# Reading a minibinder interface on a Vibrio IrrE-like protein

A tryptophan in the target's C-terminal loop is the landmark of this site, offering a broad aromatic face beside backbone groups open to hydrogen bonding. The target is an IrrE N-terminal-like domain-containing protein from Vibrio, and the binder is a 67-residue minibinder with two helices and an arginine-rich tail. All structures and binding effects here are computed; none is measured.

Target sequence: MVFDAIGNPSTFIDMYWNWKIPVDIEGISHNLGLSVVCDNELNSELEAKLNIANSKSGFKRYDLHLRPSISDEQKRYMIAHVIAYISMHHHSIHEGDANFFTIEDFSLESTSWSIRRCQQLALEYIIPKEAVDYLILKERITDLSALANKLGVSENAVYERLTQLKWLTMSAA

Starting binder: MTEEEVDEIARRLARSLRRRARELARAGDRDWARSFLEPARNVGVTVRRRARSGARFERRRRRRRRR

A model of the two together, with the target as the first chain:
Amino acid sequence: MVFDAIGNPSTFIDMYWNWKIPVDIEGISHNLGLSVVCDNELNSELEAKLNIANSKSGFKRYDLHLRPSISDEQKRYMIAHVIAYISMHHHSIHEGDANFFTIEDFSLESTSWSIRRCQQLALEYIIPKEAVDYLILKERITDLSALANKLGVSENAVYERLTQLKWLTMSAA
Amino acid sequence: MTEEEVDEIARRLARSLRRRARELARAGDRDWARSFLEPARNVGVTVRRRARSGARFERRRRRRRRR
């Protein structure tokens, strides 16, 4: 139920974001029923693993295992990406399933349609339109590196989000 | 916001995009470098369009600070 609702990013922003920058995506994940832990025994080919279990109440419980050596900005993006993944797929993933994520699954340059969909939604979660508008128009921050530092994300994520928001557009002609 | 403030924001954003283009060109990624230059030329129009949008974040942030 909740993961259906946040398929609309406006619902995520209105219901879960506390309007602070950077977005506390790990705190939000716990409110959504997604446990996040660092896993020293994660297979070396994997950046993350998602385990699904039903509770005794019948609600799905999600446990995300991350590689412990990742940066805070990569962790923030990976959590957002997995939340988006669950929003898109929770009807089709079941107790006992394991979902494995490689570095390519988190690539901002992927050509996979499904990865691009998760990426798009993840960026709406961790780079809200309103945060971008505030930082640029009110705080007058226009350096890509400075925006990335404030938002707790990579410069490439900021560039991609600015494109999605049509801050950056190509001439039609 | 004033015309001067809008122009300053646009100039600074354009400079940041051109700087990133130069960094990518030095790394040998000429196609990506070009992808930054077109937005840099057009950013003034985009900033003016965005500057007219509302200030929803500021209102929500102020409410939370006040209790």
């Amino acid at each position: 139920m909740v993961f259906d609702a946040i398929g609309n990013p406006s619902t995520f922003i209105d219901m879960y974001w506390n309007w602070k920058i950077p977005v506390d995506i790990e705190g939000i994940s716990h409110n959504l029923g997604l446990s996040v832990v660092c896993d020293n025994e994660l297979n070396s080919e994997l950046e993350a693993k998602l385990n699904i279990a039903n509770s005794k109440s019948g609600f799905k419980r999600y446990d995300l295992h991350l590689r412990p050596s990742i940066s805070d900005e990569q962790k923030r993006y990976m959590i957002a990406h997995v939340i988006a993944y669950i929003s898109m797929h929770h009807h089709s993933i079941h107790e006992g399933d394991a979902n494995f994520f490689t570095i390519e699954d988190f690539s901002l340059e992927s050509t996979s349609w499904s990865i691009r969909r998760c990426q798009q939604l993840a960026l709406e979660y961790i780079i809200p339109k309103e945060a971008v508008d505030y930082l640029i128009l009110k705080e007058r921050i226009t350096d890509l590196s400075a925006l990335a530092n404030k938002l707790g994300v990579s410069e490439n994520a900021v560039y991609e989000r600015l494109t999605q928001l049509k801050w950056l557009t190509m001439s039609a002609a | 916001m004033t015309e001067e403030e809008v122009d300053e924001i646009a100039r600074r954003l354009a400079r940041s995009l051109r700087r990133r283009a130069r960094e990518l060109a030095r790394a040998g990624d000429r196609d990506w470098a070009r992808s930054f230059l077109e937005p840099a030329r057009n950013v003034g129009v985009t900033v003016r369009r965005r500057a007219r949008s509302g200030a929803r974040f500021e209102r929500r942030r102020r409410r939370r600070r006040r209790r």

That tryptophan is W167, and the binder's T46 and R50 rest against it. Their helix, helix 2, runs from target Y159 and M170 at one end to E130, Y134 and W19 at the other. Helix 1 follows the target from L137 and R140 to L144 and E155. Each candidate makes one or more swaps in the reference, the best design so far, and is compared with it. Swaps always name binder residues.

## Helix 1 and the charged rim

The first candidate, E5→R/R20→L, has reduced predicted engagement relative to the reference. Binder E5 normally forms a salt bridge with target R140, and binder R20 forms one with target E155. The swaps remove both pairings and put a positive charge near R140, and no reliable binding mode emerges. Either change could be responsible, and neither is kept.

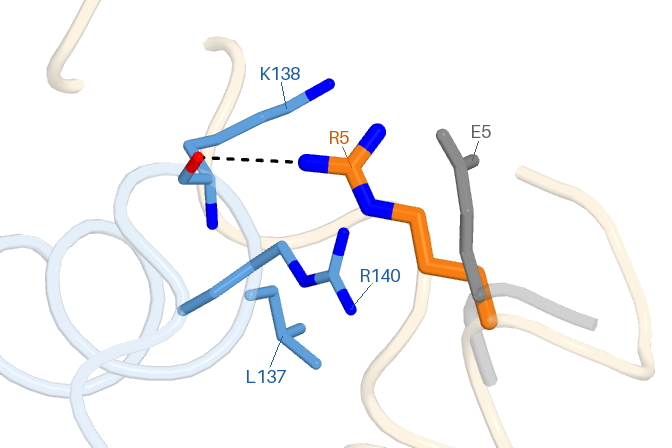
E5→R near target L137, K138 and R140, with the old side chain gray, the new one orange and target residues blue. The close-ups each come from a single predicted structure, whose polar contacts are dashed; some don't hold up in repeat predictions, and the text doesn't count them.

If I9→K were made, binding would probably be compromised. Binder I9 lies against target L137 and R140, whereas the lysine variant cannot be placed with confidence. A branched hydrocarbon likely suits this spot better than a positive charge wedged between a leucine and an arginine, and I9 stays.

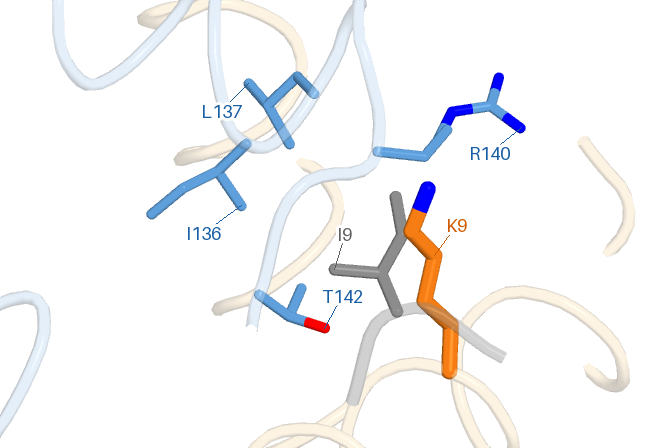
I9→K, laid onto the earlier pose, with target I136, L137, R140 and T142.

The predicted consequence of S16→A/E58→D is roughly preserved binding. Binder S16 hydrogen-bonds to the backbone of target L144, while alanine only grazes T142 and D143. On helix 2, position 58 trades contact with target Y134 for a salt bridge to K138. The swaps may each be neutral or may cancel out; the reference is unchanged.

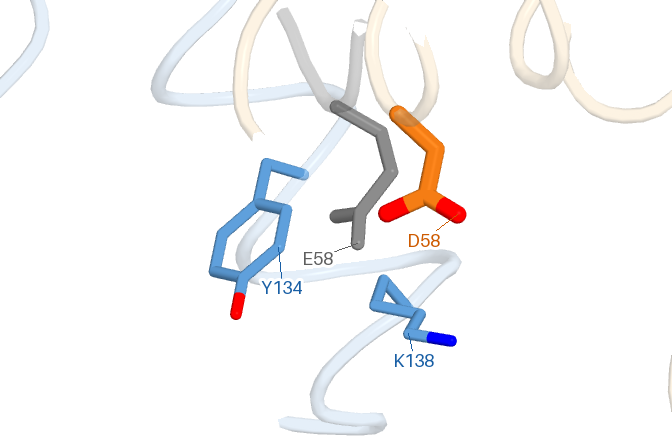
E58→D beside target Y134 and K138.

In this binder, R12→M/L17→D is expected to reduce binding. Binder R12 hydrogen-bonds to the backbone of target R140 and leans on T142, while binder L17 meets target L168. The candidate has no dependable pose and is set aside. Methionine cannot donate arginine's hydrogen bond, and aspartate is costly to bury against leucine, so both are plausible causes.

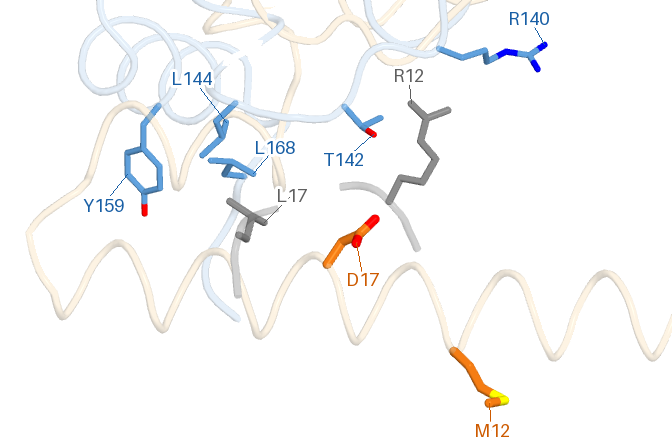
R12→M and L17→D, laid onto the earlier pose, with target R140, T142, L144, Y159 and L168.

The binder is next altered by E5→F/S16→T, and its predicted grip loosens. Phenylalanine cannot replace the salt bridge to target R140, and threonine adds a methyl group where serine meets the L144 backbone. With no trustworthy pose, the cause stays open, although both candidates that remove binder E5 have now fared worse. The pair is dropped.

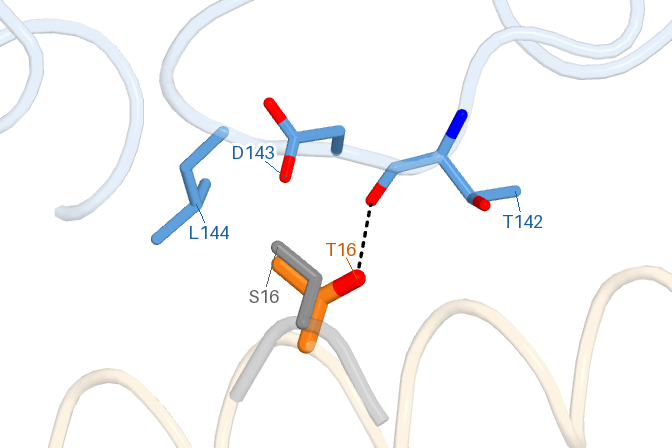
S16→T beside target T142, D143 and L144.

## Helix 2, from target E130 to M170

The modelled effect of R56→F is reduced engagement. Binder R56 forms a salt bridge with target E130, which a phenyl ring cannot do, and the variant finds no convincing placement. Losing that charge pair is the simplest explanation. The starting design remains the reference.

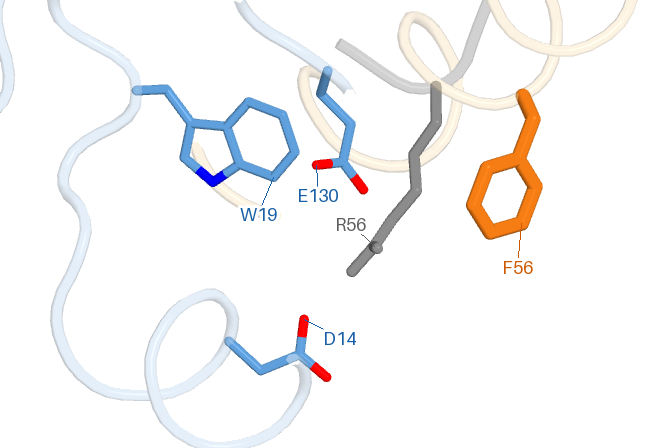
R56→F with target D14, W19 and E130.

With E38→F, binding would probably be improved. Binder E38 touches target M170 and hydrogen-bonds to S171; F38 instead lies against S171 and makes a backbone-to-backbone hydrogen bond with T169. The whole binder shifts, bringing its L13 onto target W167 and its R34 and L37 onto Y159, while losses include its R19 salt bridge to D143 and its S35 backbone bond to Y159. Since a backbone bond needs no aromatic ring, the benefit may come from the new seating. This candidate becomes the reference.

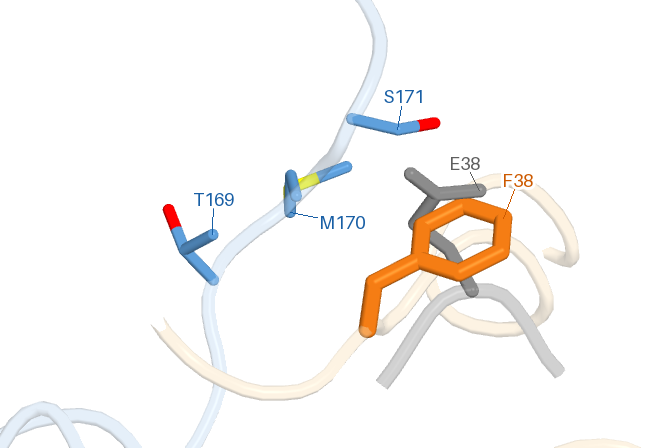
E38→F beside target T169, M170 and S171.

The computed consequence of P39→H/R65→V is strengthened binding. In the reference, binder P39 only skims target W167, L168 and T169. Histidine settles against Y159 and L168 and hydrogen-bonds to both Y159 and the T169 backbone. A flat ring with polar nitrogens seems well matched to this partly greasy, partly polar patch.

The pose moves again: binder I9 regains target L137 and binder R12 regains the R140 backbone, while binder L17 and R20 leave L144. Position 65 has no lasting target contact before or after, so H39 is the likelier contributor, but the swaps are not tested apart. Both are carried forward.

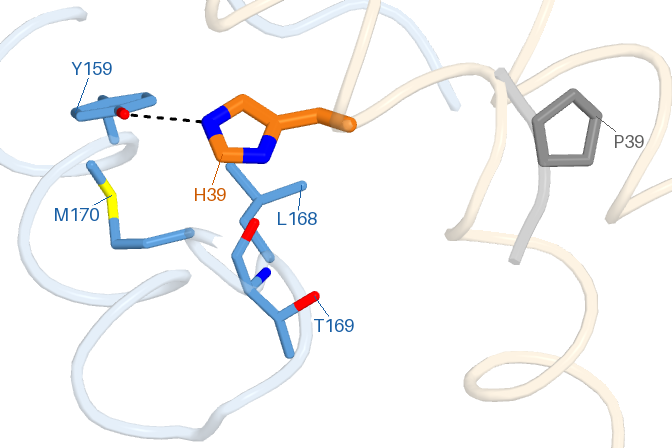
P39→H, with the old binder laid onto the new pose, among target Y159, L168, T169 and M170.

## The binder's tail and the surface around target W167

In this binder, R66→I sharply reduces predicted binding. Neither side chain holds a stable contact with the target, and elsewhere binder V47 even gains one with target W167. The contacts do not explain the result. R66 is retained.

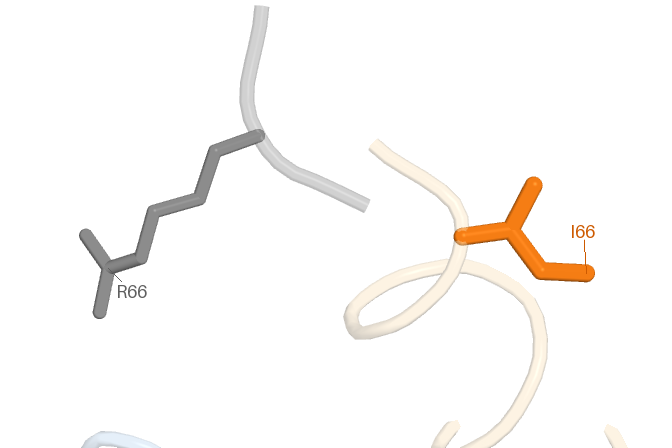
R66→I, with the old binder laid onto the new pose and no target residue near enough to draw.

Altering the binder by R50→E greatly loosens its modelled grip. Binder R50 lies on target W167 and hydrogen-bonds to the L165 backbone, though it sits close to the like charge of K129. Glutamate would remove that repulsion, yet it yields no credible pose and is not kept. A carboxylate cannot donate a hydrogen bond, covers an aromatic face poorly and may be repelled by target D133 nearby.

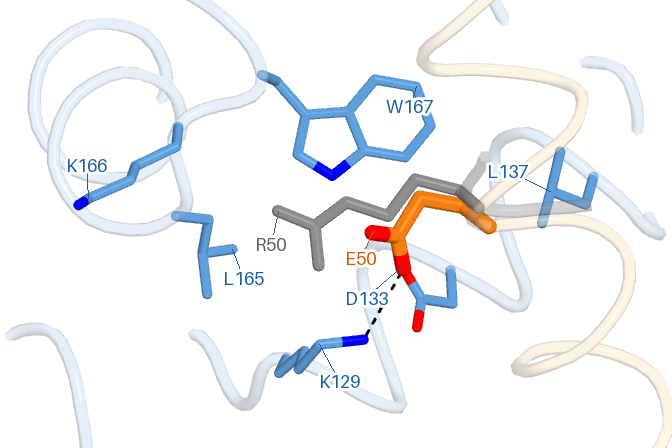
R50→E among target K129, D133, L165 and W167.

The predicted effect of R50→H is improved engagement. Histidine keeps both the bond to the target's L165 backbone and the contact with W167, and the like-charge encounter with K129 disappears. Binder T46 and R49 gain hydrogen bonds to the backbones of target W167 and K166, respectively, and binder V47 meets W167 as L13 leaves it. Taken together, the variants at position 50 suggest that it is best filled by a mostly neutral hydrogen-bond donor that can lie against tryptophan. H50 joins the reference.

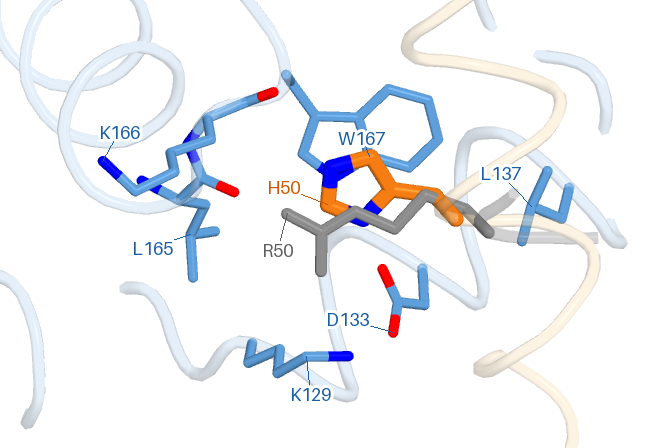
R50→H among target K129, L165, K166 and W167.

If A51→P were made, binding would probably be severely compromised. Both residues merely brush target L137, so the likelier trouble is in the backbone: proline lacks the amide hydrogen a helix needs and tends to bend it. Surrounding contacts do rearrange. Binder S53 gains hydrogen bonds to target K129 and D133, while binder R49 and R64 lose theirs to the backbones of target K166 and D14. Alanine stays.

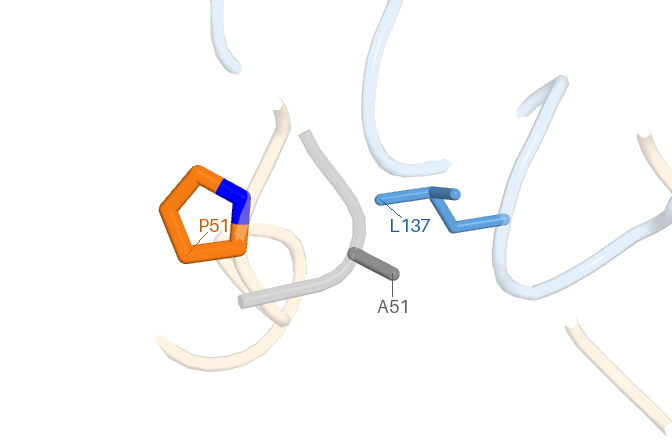
A51→P beside target L137.

## The flanks of the site and the patch at target L137

The expected consequence of E5→L/R64→S is much weaker binding. Leucine still touches target R140 but cannot form the salt bridge. In the tail, binder R64 lies on target W19 and hydrogen-bonds to the backbones of D14 and W17, whereas serine makes no persistent contact. Both ends of the chain lose polar interactions at once, so the cost cannot be divided between them. Neither swap is kept.

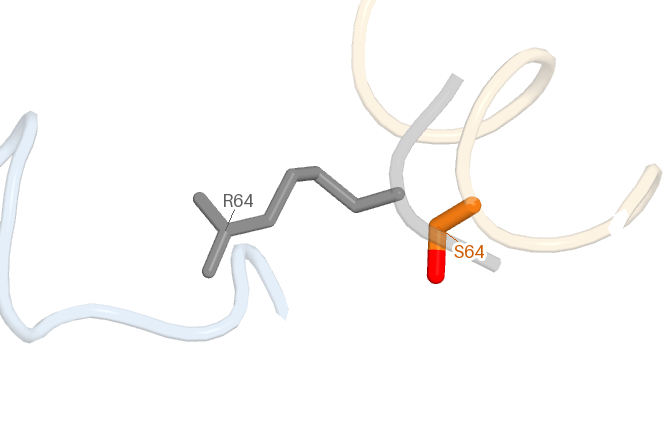
R64→S, with the old binder laid onto the new pose and no target residue near enough to draw.

In this binder, F36→N/V47→G greatly reduces computed binding. Binder F36 spans target L144 and Y159, but asparagine reaches only Y159. Binder V47 rests on target W167, while glycine just skirts L137. Binder L17 and R20 find new contacts, and F38 loses its packing against target T169 and S171. Both swaps strip away nonpolar surface, and glycine may also destabilize the helix. The reference stands.

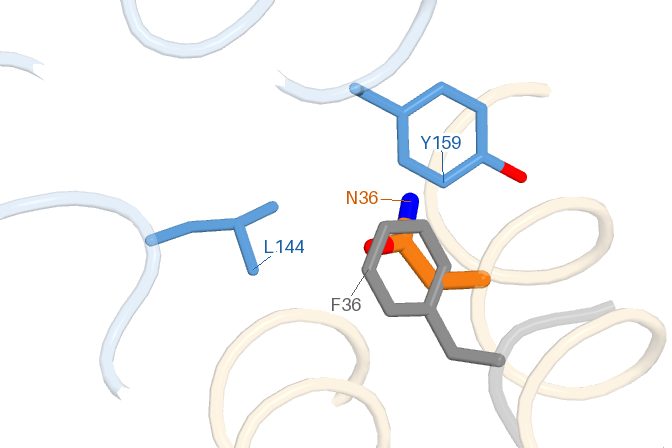
F36→N beside target L144 and Y159.

The binder is altered by S35→Q/G54→F, and its predicted grip tightens. Binder G54 hardly reaches target D133 and L137, whereas phenylalanine sits against both. Position 35 goes from no sustained contact to glancing ones with target Y159 and T169 through S171. Filling the space over L137 plausibly helps, though F54 is not tested alone. The gain comes despite binder F57 leaving target W17 and Y134 and binder R60 losing a salt bridge to D14. Both swaps enter the reference.

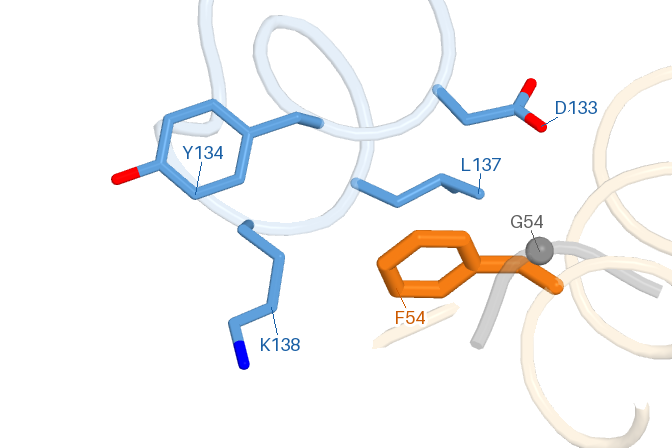
G54→F with target D133, Y134, L137 and K138.

The modelled effect of F38→E/R62→G is improved engagement. Binder F38 lies along target T169, M170 and S171, while the restored glutamate touches only M170. Its neighbors engage more closely: binder Q35 meets M170, H39 packs against T169, and N42 hydrogen-bonds to the T169 backbone. Position 62 has no consistent target contact in either form, but an indirect effect cannot be excluded. The earlier advantage of F38 may have depended on its surroundings, before H39 and Q35 were present. Both swaps are adopted.

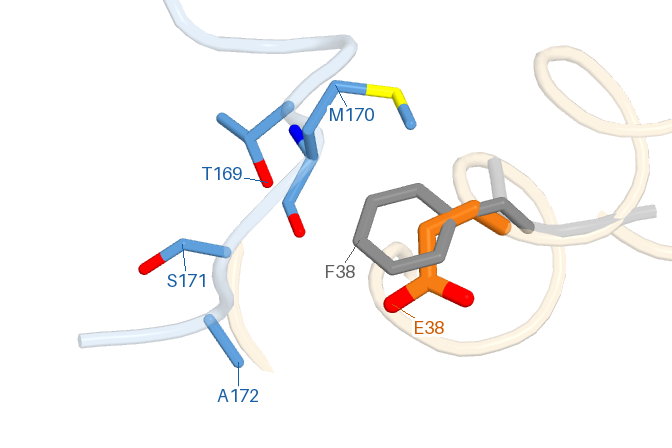
F38→E beside target T169, M170, S171 and A172.

## The interface as a whole

This last candidate is the best overall. It is predicted to bind far better than the start, and its interface is modelled with confidence. Because position 38 returns to glutamate, the net swaps are S35→Q/P39→H/R50→H/G54→F/R62→G/R65→V.

Final binder: MTEEEVDEIARRLARSLRRRARELARAGDRDWARQFLEHARNVGVTVRRHARSFARFERRRGRRVRR

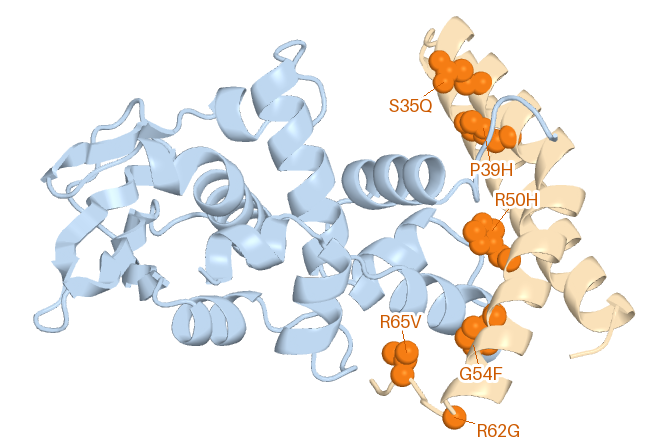
The final complex, with the target pale blue, the binder pale orange and side chains that differ from the start as orange spheres.

The predictions favor a helix 2 that covers the side chains of the target's C-terminal stretch while hydrogen-bonding to its backbone. Histidine does both at binder position 39, beside target Y159, L168 and T169, and at position 50, beside L165 and W167. Binder N42, T46 and R49 add further bonds to that backbone. The favored design also has nonpolar side chains at positions 36, 47 and 54, facing target Y159, W167 and L137, although the evidence for each comes from paired swaps. Position 38 accepts glutamate or phenylalanine, apparently depending on its neighbors.

On helix 1, the predictions favor hydrophobic residues at 9 and 17, an arginine at 12 reaching the target backbone, and complementary charges, with binder E5 facing target R140 and binder R20 facing target E155. They disfavor lysine at 9, glutamate at 50, proline at 51 and, in the starting pose, phenylalanine at 56. The tail also calls for caution. In the final model, binder V65 nestles among target W17, W19, I21 and Y134, and binder R66 pairs backbone to backbone with W19 and I21, so a position that looks idle in one pose may belong to the interface in another.